Designing a minibinder for a Sphingopyxis BON domain-containing protein

This site mixes exposed aromatic rings with acidic and basic side chains. A binder must cover the greasy patches without burying a charge or polar group that has no partner. Here a 94-residue minibinder faces that problem.

Target sequence: MPRRSRWDPKTADHEIAKRILDTIAWTVSIPDDKMTVKVEQGWVTLTGKVDWHFQSQEAVRAASHVSGVMGVTNRIEVEQHPAPWDIKDRIISAFRRQANLDAGSVTVKTDGGTVTLVGTVKAWNERGIAERAAWSAPGVVRVEDHITVN

Starting binder: DNSGNFKLIHAAGRENGRPVLGIRIKDLKTGEKVNLVVSAEEIKEVFLAIFTKKQIEIIKKILLPSFEAKAKLLPKDDPDRKSLEKIIKGIKEI

Structures and binding outcomes alike come from computation, with nothing measured. Each mutant of the binder is compared with the baseline, the best design so far, and its mutations carry forward only if it becomes the new baseline.

1. What verdict would you give p.Arg24Met with p.Val46Ile for binding the target? Result: Neutral; predicted binding is flat. On binder strand 2, Arg24 forms salt bridges with target Asp51 and Glu79. Methionine gives these up but still rests against target Trp52 and His81, suggesting that the charge is dispensable. In binder helix 1, Ile46 only grazes target Arg132, which valine packs against.

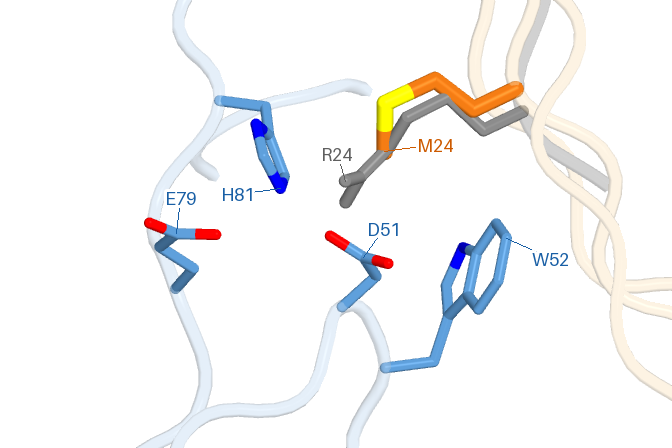
Binder p.Arg24Met near target Asp51, Trp52, Glu79 and His81, with the old side chain gray, the new one orange and target residues blue. Only one of the repeated predictions is pictured each time, with dashes for its possible hydrogen bonds; the text follows the consensus of the predictions, so the two can differ.

2. After p.Val34Ser, p.Ala49Leu and p.Leu74Ile, how well does this binder bind? Result: About as well as before, by prediction. The original residues contact target Arg90, Ala94 and Arg97, and Trp26, respectively. The mutant has no reliable placement, so contacts cannot explain the tie.

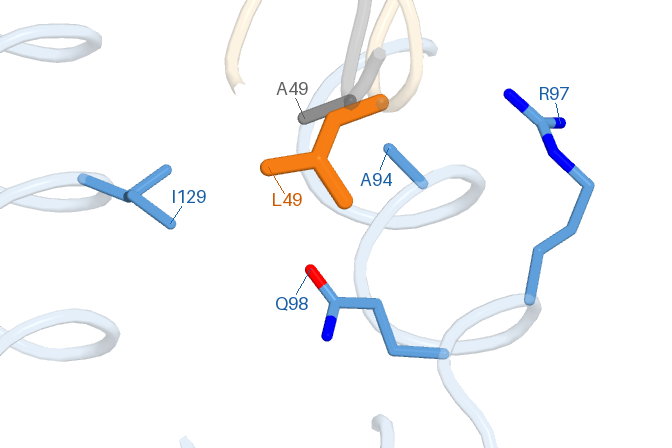
Binder p.Ala49Leu near target Ala94, Arg97, Gln98 and Ile129.

3. Would you expect p.Lys33Tyr, p.Val38Ala and p.Ile50Leu to help this binder engage the target? Result: No, modelled engagement seems unaffected. All three positions start at the fringe of the interface. Tyr33 brushes target His81 and Pro82, while the other two make no lasting contact, so there is probably little to gain or lose.

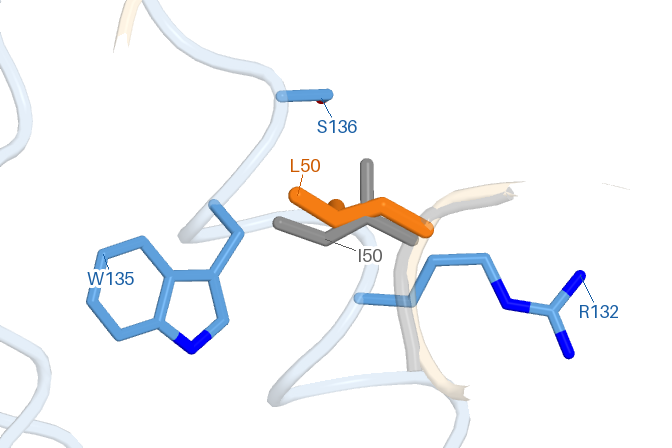
Binder p.Ile50Leu near target Arg132, Trp135 and Ser136, with the old binder laid onto the new pose.

4. Would the p.Arg24Val, p.Glu42Ser, p.Phe51Val mutant bind weaker than the baseline, or stronger? Result: Neither; the predictions are roughly equal. The binder shifts, Val24 keeps only target Trp52, and Ser42 loses glutamate's salt bridge to target Arg132. Position 51 loses only a faint contact. Again, the salt bridges appear expendable.

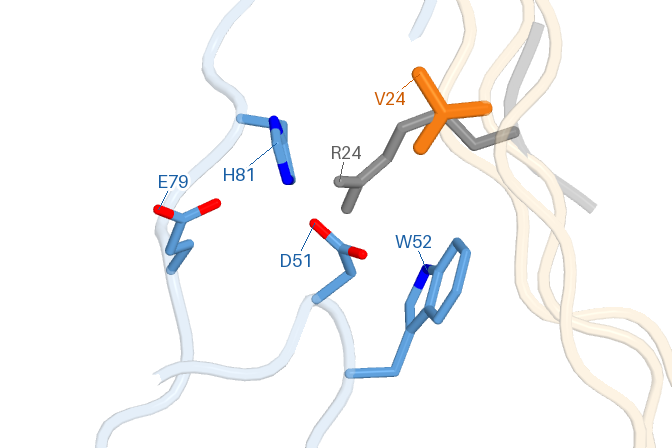
Binder p.Arg24Val near target Asp51, Trp52, Glu79 and His81.

5. What is your verdict on p.Glu42Met with p.Lys82Ile? Result: Favourable; predicted binding goes up, and this becomes the baseline. In binder helix 1, position 42 trades its salt bridge with target Arg132 for packing against target Phe95, a natural partner for flexible, nonpolar methionine. Position 82, in helix 3, has no steady target contact either way. Met42 is the likelier contributor, though it is not tested alone.

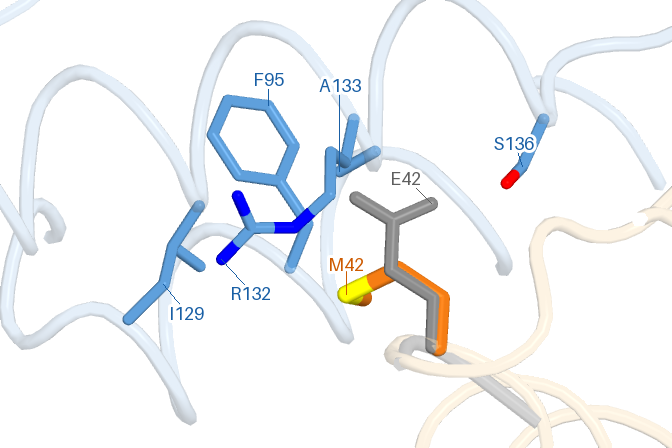
Binder p.Glu42Met near target Phe95, Ile129, Arg132, Ala133 and Ser136, with the old binder laid onto the new pose.

6. After p.His10Phe, p.Arg14Lys, p.Glu15Tyr and p.Arg18Lys, how well does the binder bind? Result: Far less well, the model predicts. In the baseline, strand 1 residues Glu15 and Arg14 contact target Phe54 and Glu58, while the other two sit at the margin. Added rings might crowd this strand, but the mutant's position is too uncertain to tell.

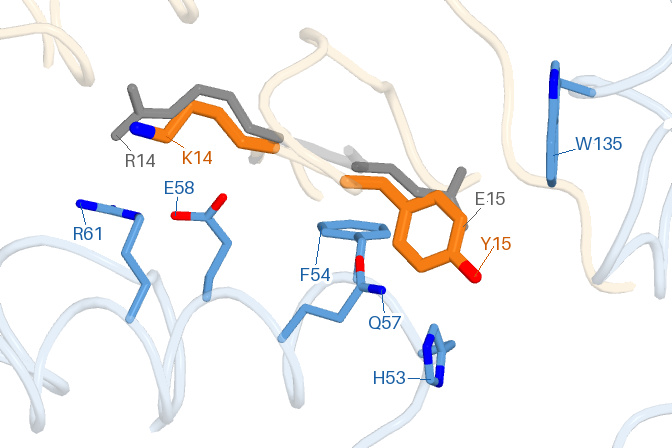
Binder p.Glu15Tyr and p.Arg14Lys laid onto the earlier pose, near target Phe54, Glu58, Arg61 and Trp135.

7. Would you expect p.Glu41Arg, p.Met42Glu and p.Lys70Glu to help engagement? Result: No, they are predicted to hinder it greatly, and no dependable pose emerges. The mutations remove the methionine lying against target Phe95 and the lysine that hydrogen-bonds to target Ser29. They also put a positive charge near target Arg132, which could repel it.

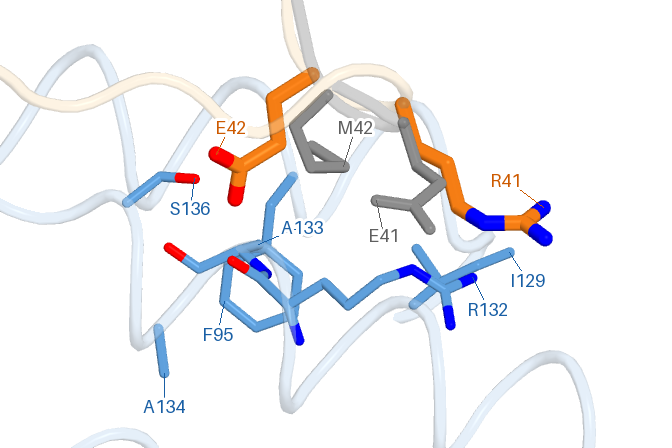
Binder p.Met42Glu and p.Glu41Arg laid onto the earlier pose, near target Phe95, Ile129, Arg132 and Ser136.

8. Would p.Gly22Ile, p.Arg24Ser and p.Ile50Tyr make binding weaker or stronger? Result: Much weaker, by prediction, with the placement unresolved. Binder Gly22 lies close to target Trp52 and Phe54, perhaps leaving no room for a branched side chain. Serine is probably too short to replace arginine against target His81, and tyrosine adds bulk where binder Ile50 meets target Ile91.

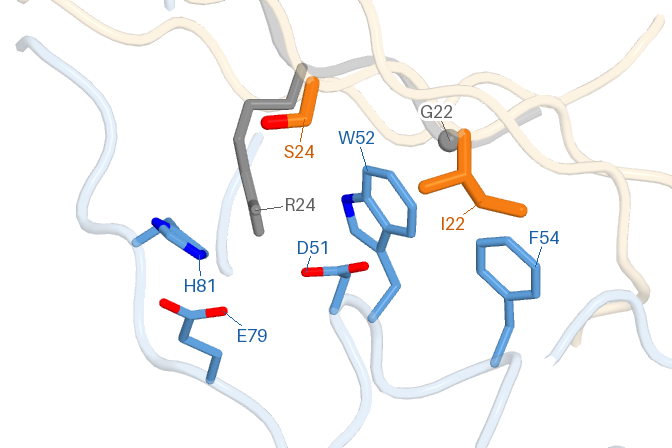
Binder p.Arg24Ser and p.Gly22Ile laid onto the earlier pose, near target Asp51, Trp52, Phe54, Glu79 and His81.

9. What verdict would you give p.His10Ile, p.Ala11Trp, p.Glu41Lys and p.Met42Glu? Result: Very unfavourable; computed binding falls sharply. Binder Ala11 nestles against target Trp52 and Phe54, where tryptophan may not fit. As in mutant 7, Met42 is lost and position 41 turns positive near target Arg132. Without a trustworthy pose, the cause stays open.

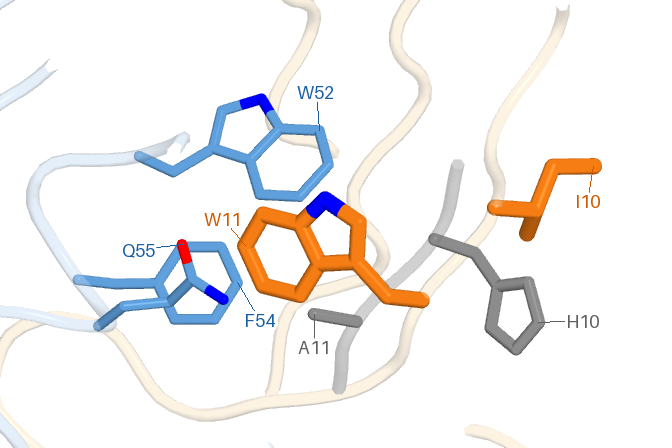
Binder p.Ala11Trp and p.His10Ile laid onto the earlier pose, near target Trp52, Phe54 and Gln55.

10. After p.Gly13Gln, p.Arg24Asn and p.Glu45Leu, how well does the binder bind? Result: Far worse in the prediction, which settles on no clear pose. Binder Gly13 skims target Phe54, and binder Glu45 skims target Ala94 and Gln98. Like serine, asparagine at 24 offers neither arginine's charge nor much nonpolar surface, which may contribute.

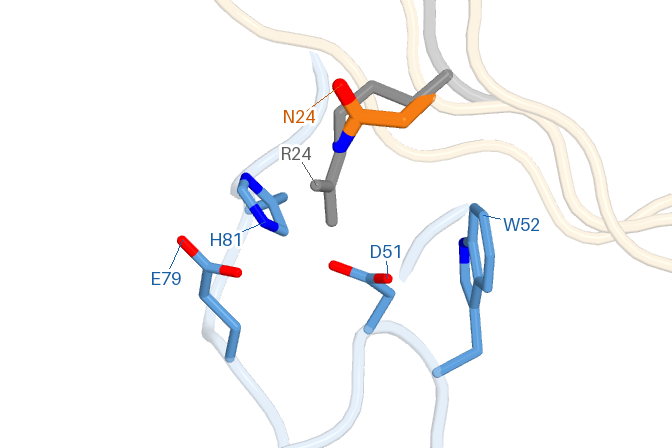
Binder p.Arg24Asn laid onto the earlier pose, near target Asp51, Trp52, Glu79 and His81.

11. Would you expect p.Arg14Phe, p.Val38Ile and p.Glu45Gln to help engagement? Result: No, they are expected to hinder it. Replacing binder Arg14 removes a positive charge near target Arg61, but also one that could complement target Glu58. The other positions make only glancing contacts. The mutant's placement is uncertain, leaving the decline unexplained.

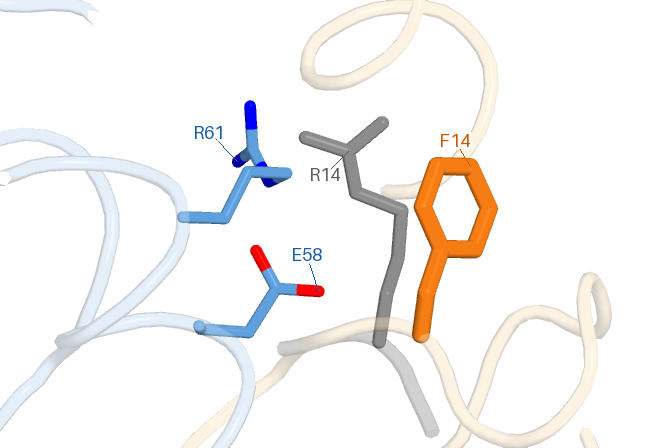
Binder p.Arg14Phe near target Glu58 and Arg61.

12. Would p.Arg24Phe, p.Ser39His, p.Leu74Ala and p.Ile91Leu make binding weaker or stronger? Result: Stronger, by prediction, giving a new baseline. Binder Phe24 forgoes the salt bridges and packs against target Trp52 and His81, rings that plausibly suit an aromatic partner. On strand 3, His39 rests against target Arg132, which serine hardly reaches. Ala74 grazes target Trp26, and Leu91 has no steady contact. The credit belongs to the set.

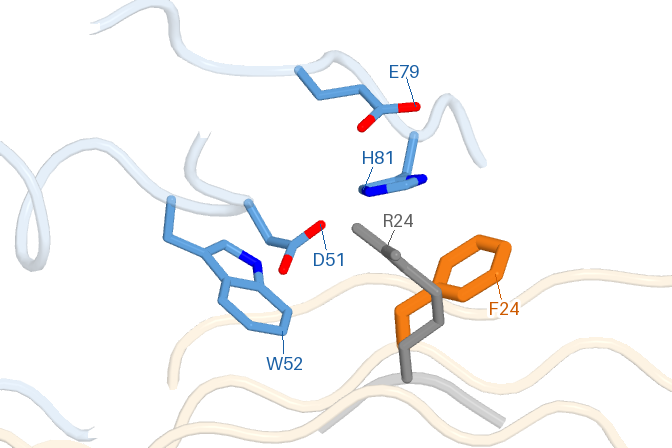
Binder p.Arg24Phe near target Asp51, Trp52, Glu79 and His81.

13. What is your verdict on p.Arg14Met, p.Glu15Gln, p.Val37Phe and p.Ala49Leu? Result: Strongly unfavourable; predicted binding drops steeply, and no reliable pose remains. On binder strand 3, Val37 already packs against target Trp52 and Phe54, so phenylalanine may overfill the space. Leu49 appears in neutral mutant 2, although on an older baseline. No single mutation can be blamed.

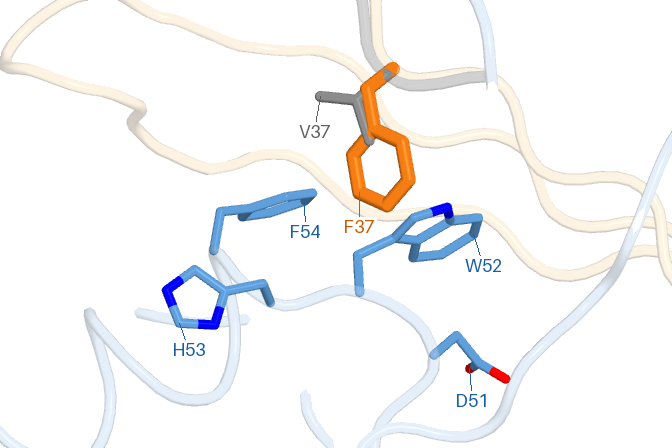
Binder p.Val37Phe laid onto the earlier pose, near target Asp51, Trp52, His53 and Phe54.

14. After p.Glu15Gln, p.Val34Thr and p.Val37Thr, how well does the binder bind? Result: Far better, the model predicts, and this becomes the baseline. Binder Gln15 and Thr37 both pack against target Phe54 and now Trp135, while Thr34 moves from target Ile87 to Pro138. Backbone hydrogen bonds form from binder Thr37 to target Ser136 and from binder Asn35 to target Gly139. Binder Asn16 also gains hydrogen bonds to target Gln57. Threonine keeps valine's strand-friendly shape while adding polarity, which may suit a strand meeting exposed backbone. Gln15 also appears in mutant 13, so it does not guarantee a gain.

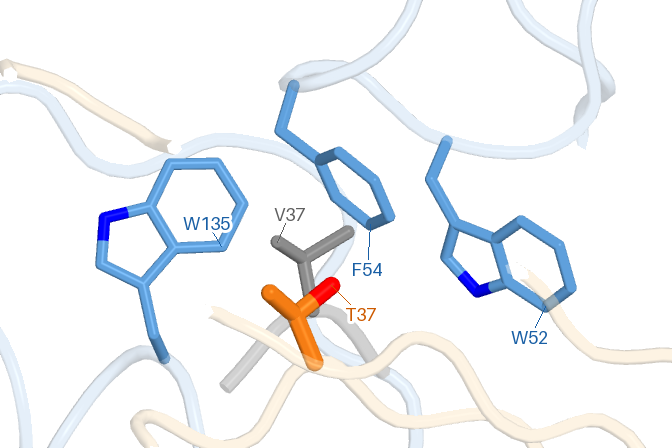
Binder p.Val37Thr near target Trp52, Phe54 and Trp135.

15. Would you expect p.His10Ile, p.Leu21Phe and p.Ile50Val to help engagement? Result: No, modelled engagement suffers badly, and the placement becomes unreliable. Binder Ile50 now packs against target Pro138, which shorter valine may fail to reach. Positions 10 and 21 only brush target Trp52 and Phe54, so their part is unclear.

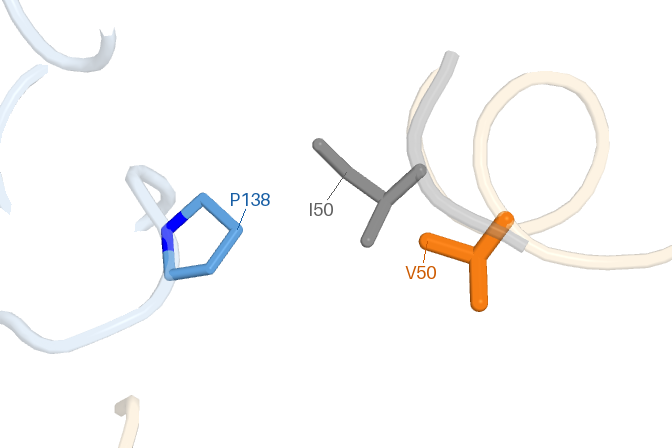
Binder p.Ile50Val laid onto the earlier pose, near target Pro138.

The best design is mutant 14, which also carries the mutations of mutants 5 and 12. It is predicted to bind far better than the starting binder, with a confidently modelled interface.

Final binder: DNSGNFKLIHAAGRQNGRPVLGIFIKDLKTGEKTNLTVHAEMIKEVFLAIFTKKQIEIIKKILLPSFEAKAKLAPKDDPDRISLEKIIKGLKEI

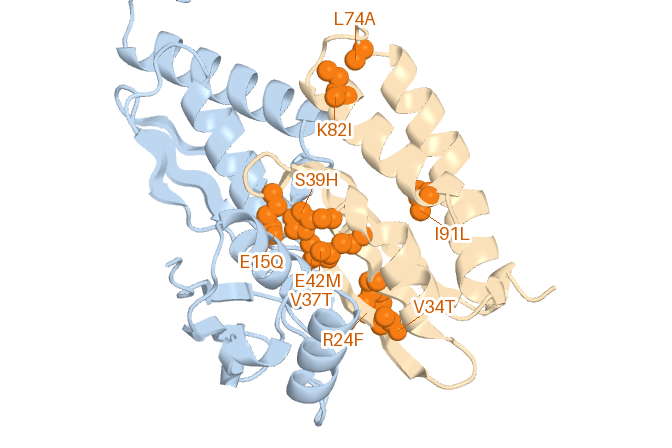
The final complex, with the target pale blue, the binder pale orange and side chains that differ from the start as orange spheres.

What does this target want? The predictions favour compact side chains against its Trp52, Phe54 and Trp135, supplied by binder Ile9, Ala11, Val20 and Thr37, with neutral Gln15 alongside. They favour threonines at 34 and 37 on a strand 3 that hydrogen-bonds to the backbone of target Ser136 and Gly139, with binder Asn35 also bonding to target Trp52. Around this core, they favour an aromatic ring at 24 against target His81, histidine at 39 and methionine at 42 against target Arg132, and isoleucine at 50 against target Pro138. Binder Glu41 supplies a salt bridge to target Arg132.

The predictions discourage bulky residues at binder positions 11, 22 and 37, short polar ones at 24, a positive charge at 41 and a return to glutamate at 42. Every mutant that replaces binder Arg14 also fares worse. Because mutations always come in groups, each of these preferences is an inference.